# A nanobody against a PqqD family protein

## The starting interface

The starting design is a nanobody that sets all three CDR loops against its target, a PqqD family protein from Paenibacillus.

Target: MKLISGFSLRTIADSRVVVPVGETTINFKGMITLNGSGAFLWEQLGTDKTETELVLALQDEYEIDEQTALLDVKQFVEVLSRAGFLQ

Starting nanobody: EVQLVESGGGLVQPGGSLRLSCAASGRTDNVFYMGWYRQAPGKGRELVAGINLPRGRTGYADSVKGRFTISRDNAKNTLYLQMNSLRPEDTAVYYCAFESIDLASLSNEALLYWGQGTLVTVSS

Modelled complex:
């Protein structure tokens, strides 16, 4: 799984924010604020990743157990997939 | 967080036209989907037309293709439905819906917001 093109992750003040770039700005004028783990997962999805790879990356970054990391990854990916952010 | 107000419904003869509007207020910068739905008496709510904003794609129910057009005004956060060649079976309460992403909270979710509806009656 991998993010669609046309979005960039920025840091604005103390917030991590996804903004449209290029032609995407024609259809989407807003921005999406991410929490810390969401921003981390967004960066990981800049390249093709499996669910297992995302879970391992999240555990390595945040010192959480596998079940918690799996639920967080599943929720994040499901919302991105439904919203149309994944290829 | 998002409030939606539909307008433009009314009574129209078969073959006529109406244009529905949906004005959005509140926070709309995280909205990824906008759509029109309808509910006829005694039936479930059904999708009429929708726009996915990240992909820039529109979709229509088969029953309205070629007759209805969804559009929006990017500057005003207003969603439109142009309804042409109206038929008695288009009689329904029409609802707009916006869907937003909340990825800053602990729960990572999409939230669906509905308007109150506007009645369209197509009758002789």
């Amino acid at each position: 799984m991998k993010l669609i093109s046309g979005f960039s992750l920025r840091t604005i003040a103390d917030s991590r924010v996804v903004v449209p770039v290029g032609e995407t700005t024609i259809n989407f004028k807003g921005m999406i604020t991410l929490n810390g783990s969401g921003a981390f997962l967004w960066e990981q999805l800049g390249t093709d990743k499996t669910e297992t790879e995302l879970v391992l990356a999240l555990q390595d970054e945040y010192e959480i157990d596998e079940q918690t990391a799996l639920l967080d990854v599943k929720q994040f990916v499901e919302v991105l997939s439904r919203a149309g952010f994944l290829q | 967080e998002v409030q939606l107000v539909e307008s433009g419904g009314g009574l129209v003869q078969p073959g006529g036209s109406l244009r529905l509007s949906c004005a959005a207020s509140g926070r709309t910068d995280n909205v990824f989907y906008m759509g029109w739905y309808r509910q006829a008496p005694g039936k479930g709510r059904e999708l009429v037309a929708g726009i996915n904003l990240p992909r820039g794609r529109t979709g229509y129910a088969d029953s309205v293709k070629g007759r209805f057009t969804i559009s929006r005004d990017n500057a005003k956060n207003t969603l439109y439905l142009q309804m042409n060649s109206l038929r008695p079976e288009d009689t329904a309460v029409y609802y707009c819906a916006f869907e937003s992403i909340d990825l800053a909270s602990l729960s990572n979710e999409a939230l669906l917001y509905w308007g109150q509806g506007t009645l369209v009656t197509v009758s002789s």

Residues are numbered sequentially along each chain, without an antibody scheme. CDR1 pairs with the backbone of target Met31, and CDR2 meets the target's C-terminal end. CDR3 lies between target residues 32–35 and a helix, where binder Glu99 forms a salt bridge with target Arg82. All structures and binding outcomes here are predictions from a modeled interface, not measurements.

## Contacts of CDR2 and CDR3

The first mutant carries Leu53Tyr, replacing a CDR2 leucine that packs on target Phe28. It ranks lower than the start. The model cannot place it reliably, so crowding by the larger, more polar ring is only a possible cause.

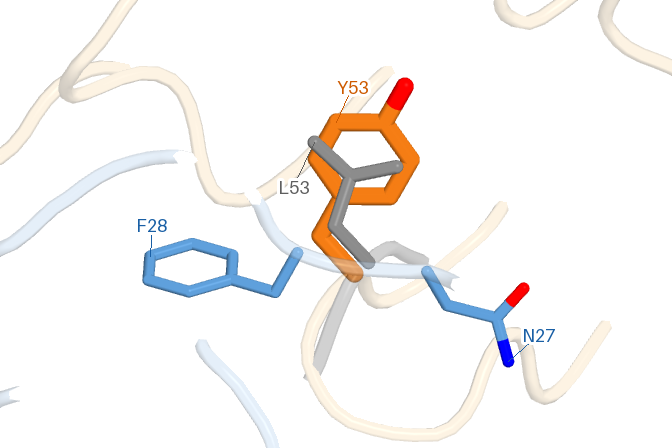
Leu53Tyr beside target Asn27 and Phe28, with the old side chain gray, the new one orange and target residues blue. Only one of the repeated predictions is pictured each time, with dashes for its possible hydrogen bonds; some don't hold up in repeat predictions, and the text doesn't count them.

Leu103Val shortens a CDR3 residue that nestles among target Ile32, Leu34, Phe76 and Val79 and pairs with the backbone of Asn35. The result is a predicted loss. Its pose is uncertain, but valine may reach too little of this hydrophobic pocket.

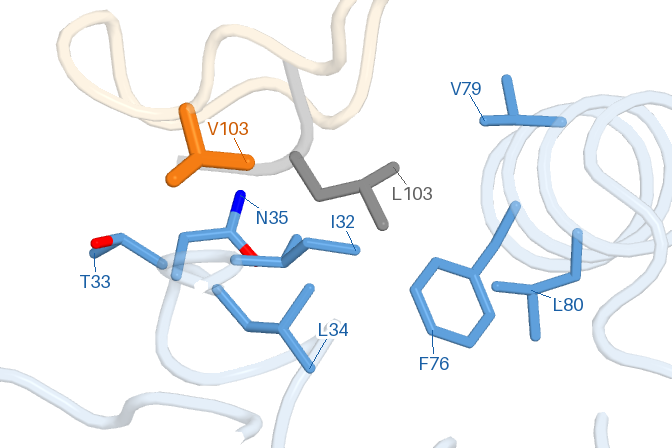
Leu103Val with target Ile32, Leu34, Phe76 and Val79.

Pro54Glu, Ser105Tyr and Glu109Met come together. The proline rests on target Phe7 and Phe85, the serine's backbone hydrogen-bonds to target Asn35, and the glutamate grazes target Val79. This mutant is less likely to bind, by the model, and has no dependable pose. Charge beside aromatic rings could be costly, but no swap can be singled out.

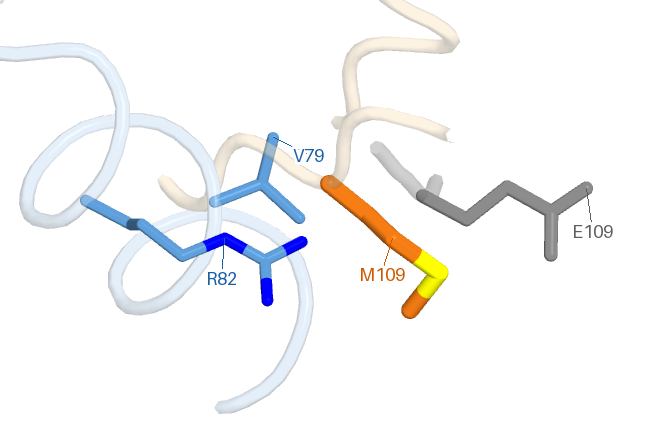
Glu109Met near target Val79 and Arg82, with the mutant laid onto the earlier design's pose.

Ser107Arg alters a CDR3 residue that only brushes target Gln75. The mutant ranks higher and becomes the best design so far. Arginine makes similarly faint contact, which leaves the gain unexplained.

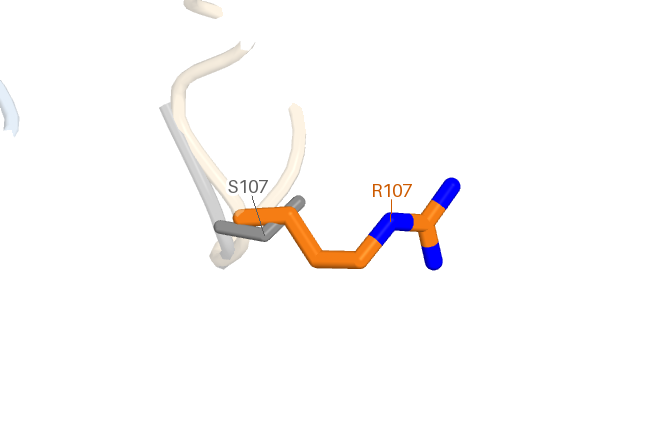
Ser107Arg, with no target residue near enough to be drawn.

## CDR1 and CDR2 at the target's C-terminal end

With Arg107 carried forward, Phe32Trp enlarges the CDR1 ring lying on target Ala83. The mutant is predicted to bind far worse. No trustworthy pose emerges; the indole may be too bulky for this spot against the helix.

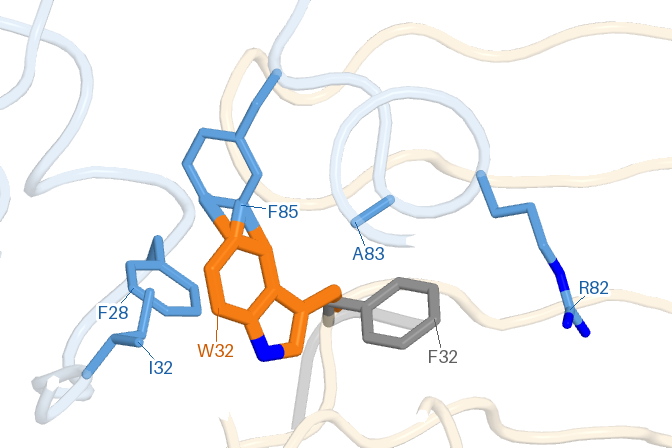
Phe32Trp with target Phe28, Arg82, Ala83 and Phe85.

Arg55Ser trims a CDR2 residue that packs on target Gly84 and hydrogen-bonds to the backbones of Gly84 and Leu86. It is inferior by the score. Its placement is unresolved, though serine may offer too little surface for packing.

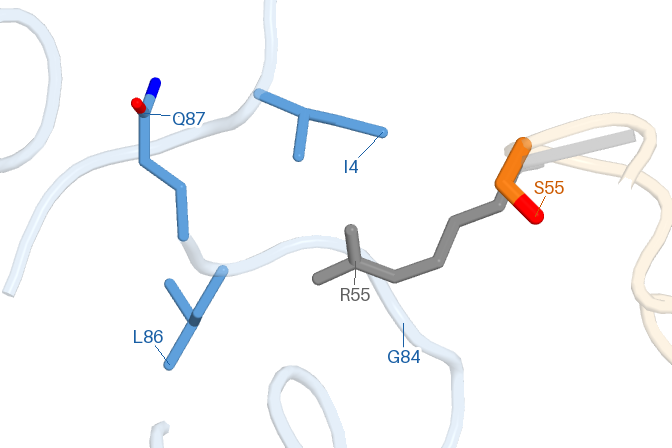
Arg55Ser with target Ile4, Gly84, Leu86 and Gln87.

Phe32Tyr adds a hydroxyl to the binder ring over target Ala83. A large predicted loss follows, again without a reliable pose. Together with the tryptophan result, this suggests that the site tolerates little extra bulk or polarity.

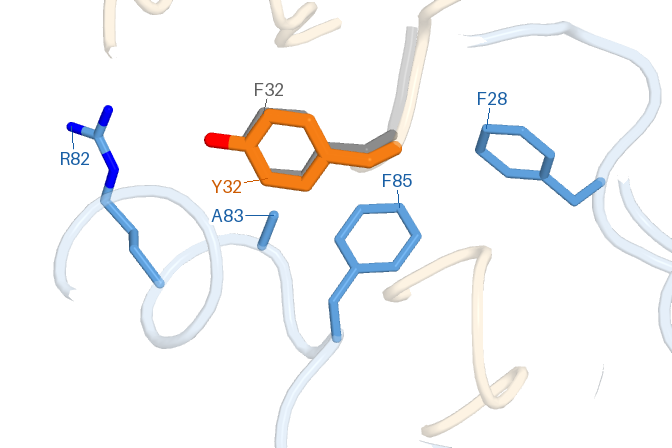
Phe32Tyr with target Phe28, Arg82, Ala83 and Phe85.

Pro54Val replaces the proline, which in the best design so far touches target Phe7, Phe28 and Phe85. This mutant ranks far higher and is kept. Valine holds Phe7 and Phe85 and trades Phe28 for Gly84, while binder Phe32 gains target Arg82. A branched hydrophobic group, freed of proline's backbone constraint, probably settles better into this aromatic patch.

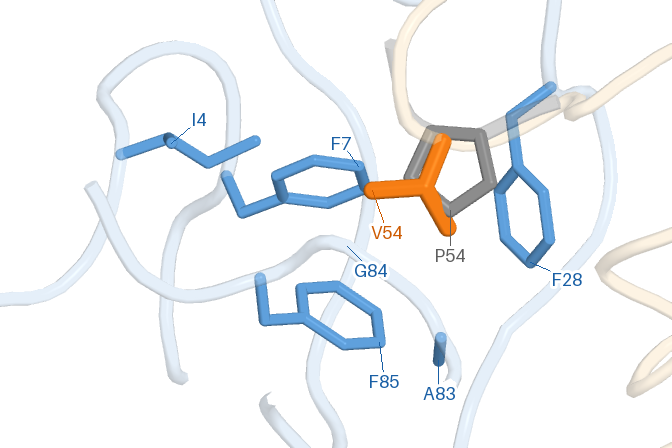
Pro54Val with target Phe7, Phe28, Gly84 and Phe85.

Asn52Gln lengthens a CDR2 side chain that hydrogen-bonds to the backbone of target Ala83. The mutant is far less likely to bind, by the model. The bond survives, but binder Arg55 stops packing on target Gly84 and binder Val54 picks up target Phe28. Fitting in the extra methylene seems to shift the loop.

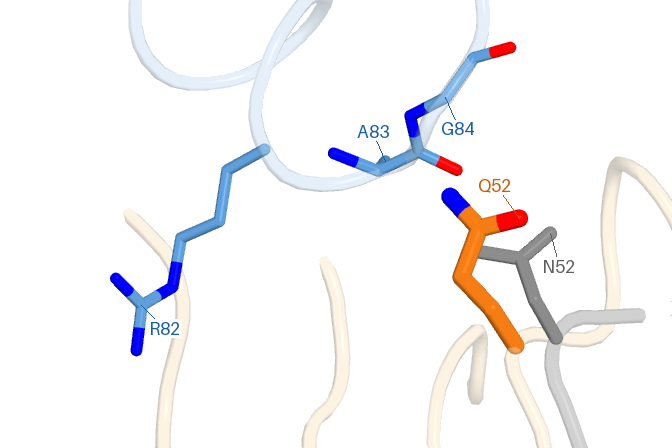
Asn52Gln with target Arg82, Ala83 and Gly84.

## CDR3 along the target helix

Ile101Trp, Glu109Asp and Ala110Leu are combined. The isoleucine packs on target Ile32, Val79 and Phe85; the glutamate skims Val79, and the alanine skims Val79 and Arg82. The mutant ranks far lower. Trp101 additionally reaches target Leu34 and Leu80, Leu110 packs on Val79 and Arg82, and Asp109 stays peripheral. However, backbone hydrogen bonds from binder Leu103 to target Asn35 and binder Ala104 to target Thr33 disappear, as does binder Phe32's contact with Arg82. Added bulk may displace CDR3, though the responsible swap is unknown.

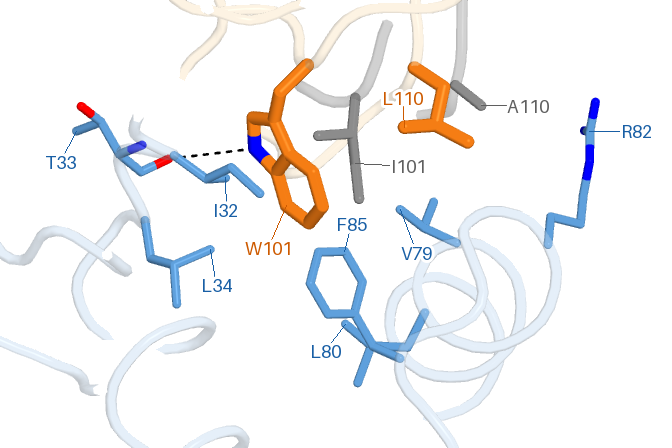
Ile101Trp and Ala110Leu with target Ile32, Leu34, Val79, Leu80, Arg82 and Phe85.

Ala110Ile changes only that alanine at the fringe of target Val79 and Arg82. It brings a predicted gain and is carried forward. Isoleucine packs on both, and binder Ile101 gains target Ala83, although binder Phe32 leaves Arg82. The branched chain likely fills space that alanine leaves open along the helix.

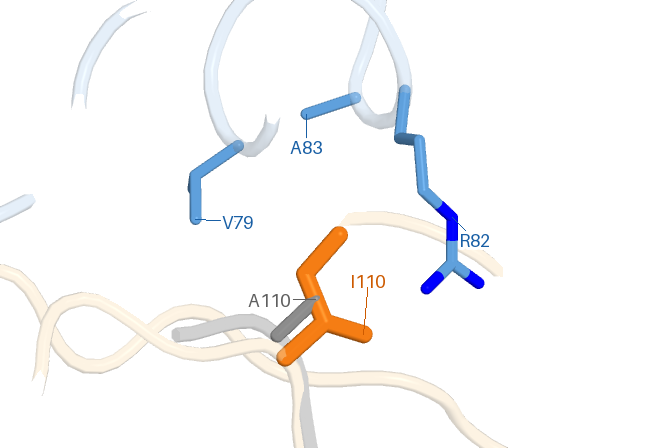
Ala110Ile with target Val79, Arg82 and Ala83.

The next mutant joins Leu106Pro, Asn108Pro and Glu109Lys. The leucine lightly touches target Asn35 and Gln75, the asparagine packs on Gln75, and the glutamate grazes target Val79. It is superior by the score and becomes the best design so far. Pro108 spreads over target Gln75, Phe76 and Val79, while Pro106 and Lys109 remain marginal. Binder Ile101 loses target Ala83, and binder Leu103 loses Val79 and a hydrogen bond to Asn35, though their main chains stay paired. Broader helix packing or a stiffer loop may compensate, but credit belongs to the set.

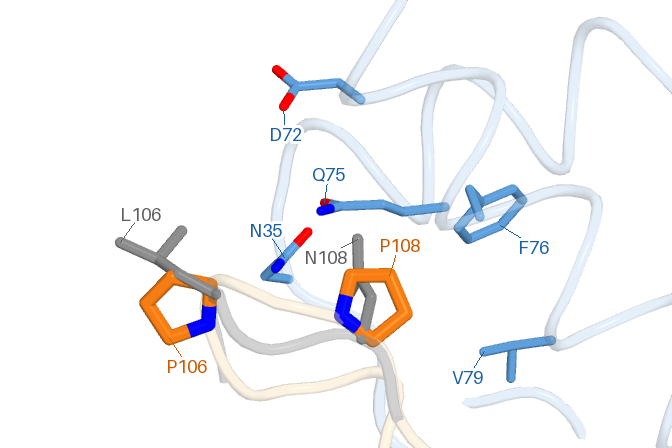
Asn108Pro and Leu106Pro with target Asn35, Gln75, Phe76 and Val79.

## The central pocket and the interface rim

Arg27Lys, Asp29Phe and Leu103Trp are made together. The arginine brushes target Thr33, the aspartate pairs with the backbone of target Met31, and the leucine sits among target Ile32, Leu34, Phe76 and Leu80, paired with Asn35. The mutant is predicted to bind far worse. Lys27 has no stable contact, Phe29 merely grazes target Gly30, and Trp103 exchanges Phe76 for target Phe85. Both backbone pairings vanish. Binder Ile101 loses target Ile32 and Phe85, and binder Asn74 loses target Lys29. New contacts, of binder Val54 with target Phe28 and binder Arg107 with target Leu71 and Asp72, suggest a shifted nanobody, though the swaps cannot be separated.

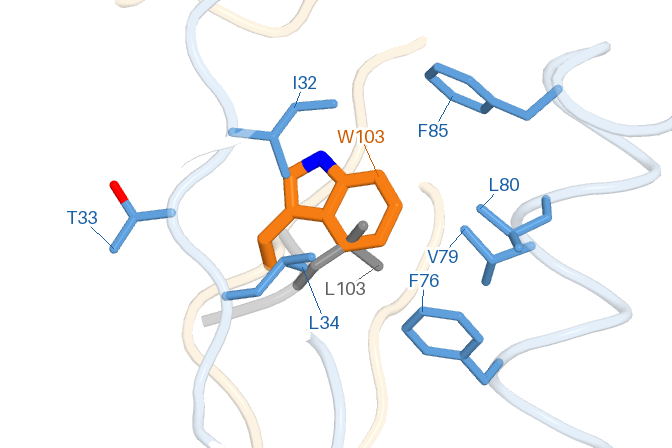
Leu103Trp with target Ile32, Leu34, Phe76, Leu80 and Phe85.

Arg55Thr revisits the arginine that packs on target Gly84 and hydrogen-bonds to the Gly84 and Leu86 backbones. The ranking is about the same, and arginine stays. Threonine keeps only the packing, so the bonds appear dispensable here. Its methyl group may supply what serine lacked, although serine was tried in an earlier design.

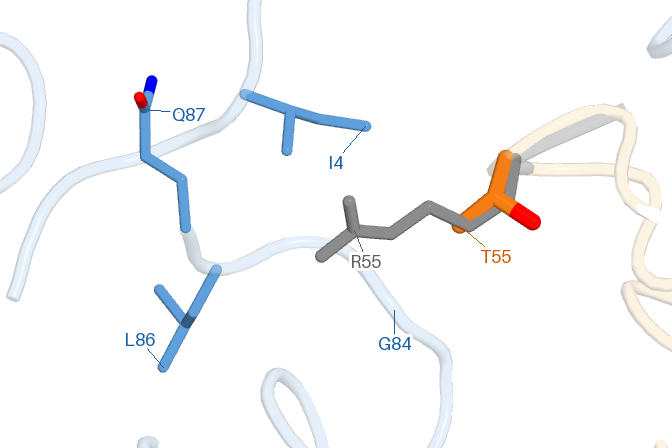
Arg55Thr with target Ile4, Gly84, Leu86 and Gln87.

Arg27Thr shortens the CDR1 residue that skims target Thr33. Predicted binding is essentially unchanged, and the swap is not kept. Threonine makes no lasting contact, so this position probably contributes little.

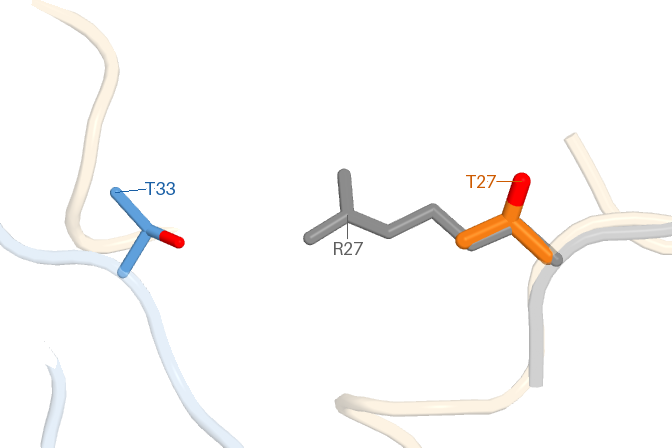
Arg27Thr near target Thr33.

Ile110Phe puts a ring where the binder's isoleucine packs on target Val79 and Arg82. The mutant ranks lower. Phenylalanine touches the same residues, so the contacts do not explain the loss; a flat ring may fit the helix less snugly.

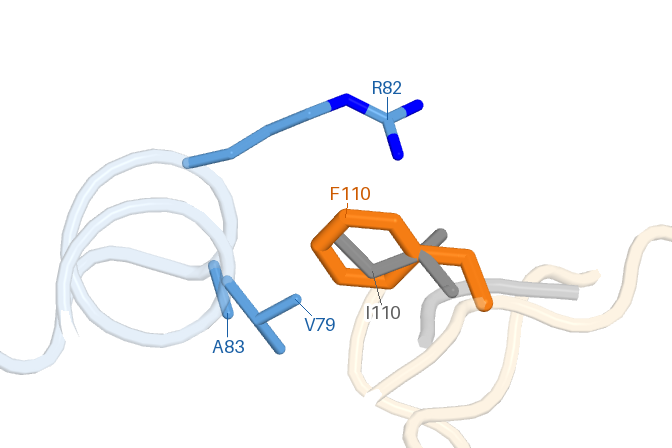
Ile110Phe with target Val79, Arg82 and Ala83.

## What the target wants from a binder

The best design overall carries Pro54Val, Leu106Pro, Ser107Arg, Asn108Pro, Glu109Lys and Ala110Ile. It ranks far higher than the start, and its interface is modeled with confidence.

Final nanobody: EVQLVESGGGLVQPGGSLRLSCAASGRTDNVFYMGWYRQAPGKGRELVAGINLVRGRTGYADSVKGRFTISRDNAKNTLYLQMNSLRPEDTAVYYCAFESIDLASPRPKILLYWGQGTLVTVSS

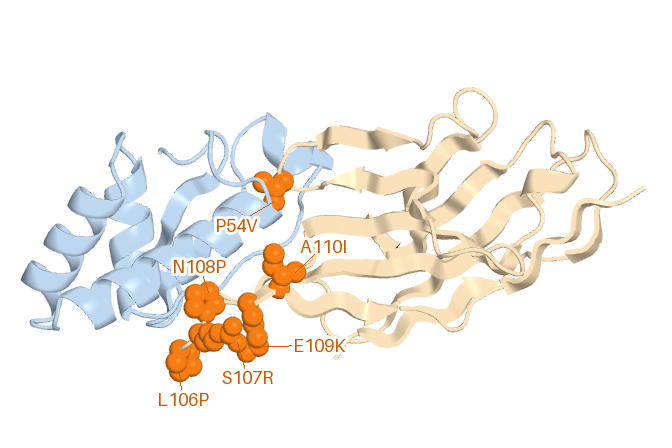
The final complex, with the target pale blue, the binder pale orange and side chains that differ from the start as orange spheres.

The predictions favor medium-sized aliphatic side chains on the target's hydrophobic patches. Binder Val54 suits target Phe7 and Phe85, binder Ile101 and Leu103 fill the groove around target Ile32, Leu34 and Val79, and binder Ile110 covers target Val79 and Arg82. At target Ala83, they favor the binder's plain Phe32 ring and short Asn52 amide. Binder Arg107 is also preferred, as is the set of Pro106, Pro108 and Lys109, while positions 27 and 55 each tolerate threonine.

Backbone pairing with target Met31, Thr33 and Asn35 persists in the final design and seems worth preserving, as does the untested salt bridge from binder Glu99 to target Arg82. The predictions disfavor tyrosine or tryptophan at binder position 32, glutamine at 52, tyrosine at 53, serine at 55, valine at 103 and phenylalanine at 110. Tryptophan at 101 or 103 is also suspect, though tested only alongside other swaps: extra bulk in the groove appears to come at the expense of backbone pairing.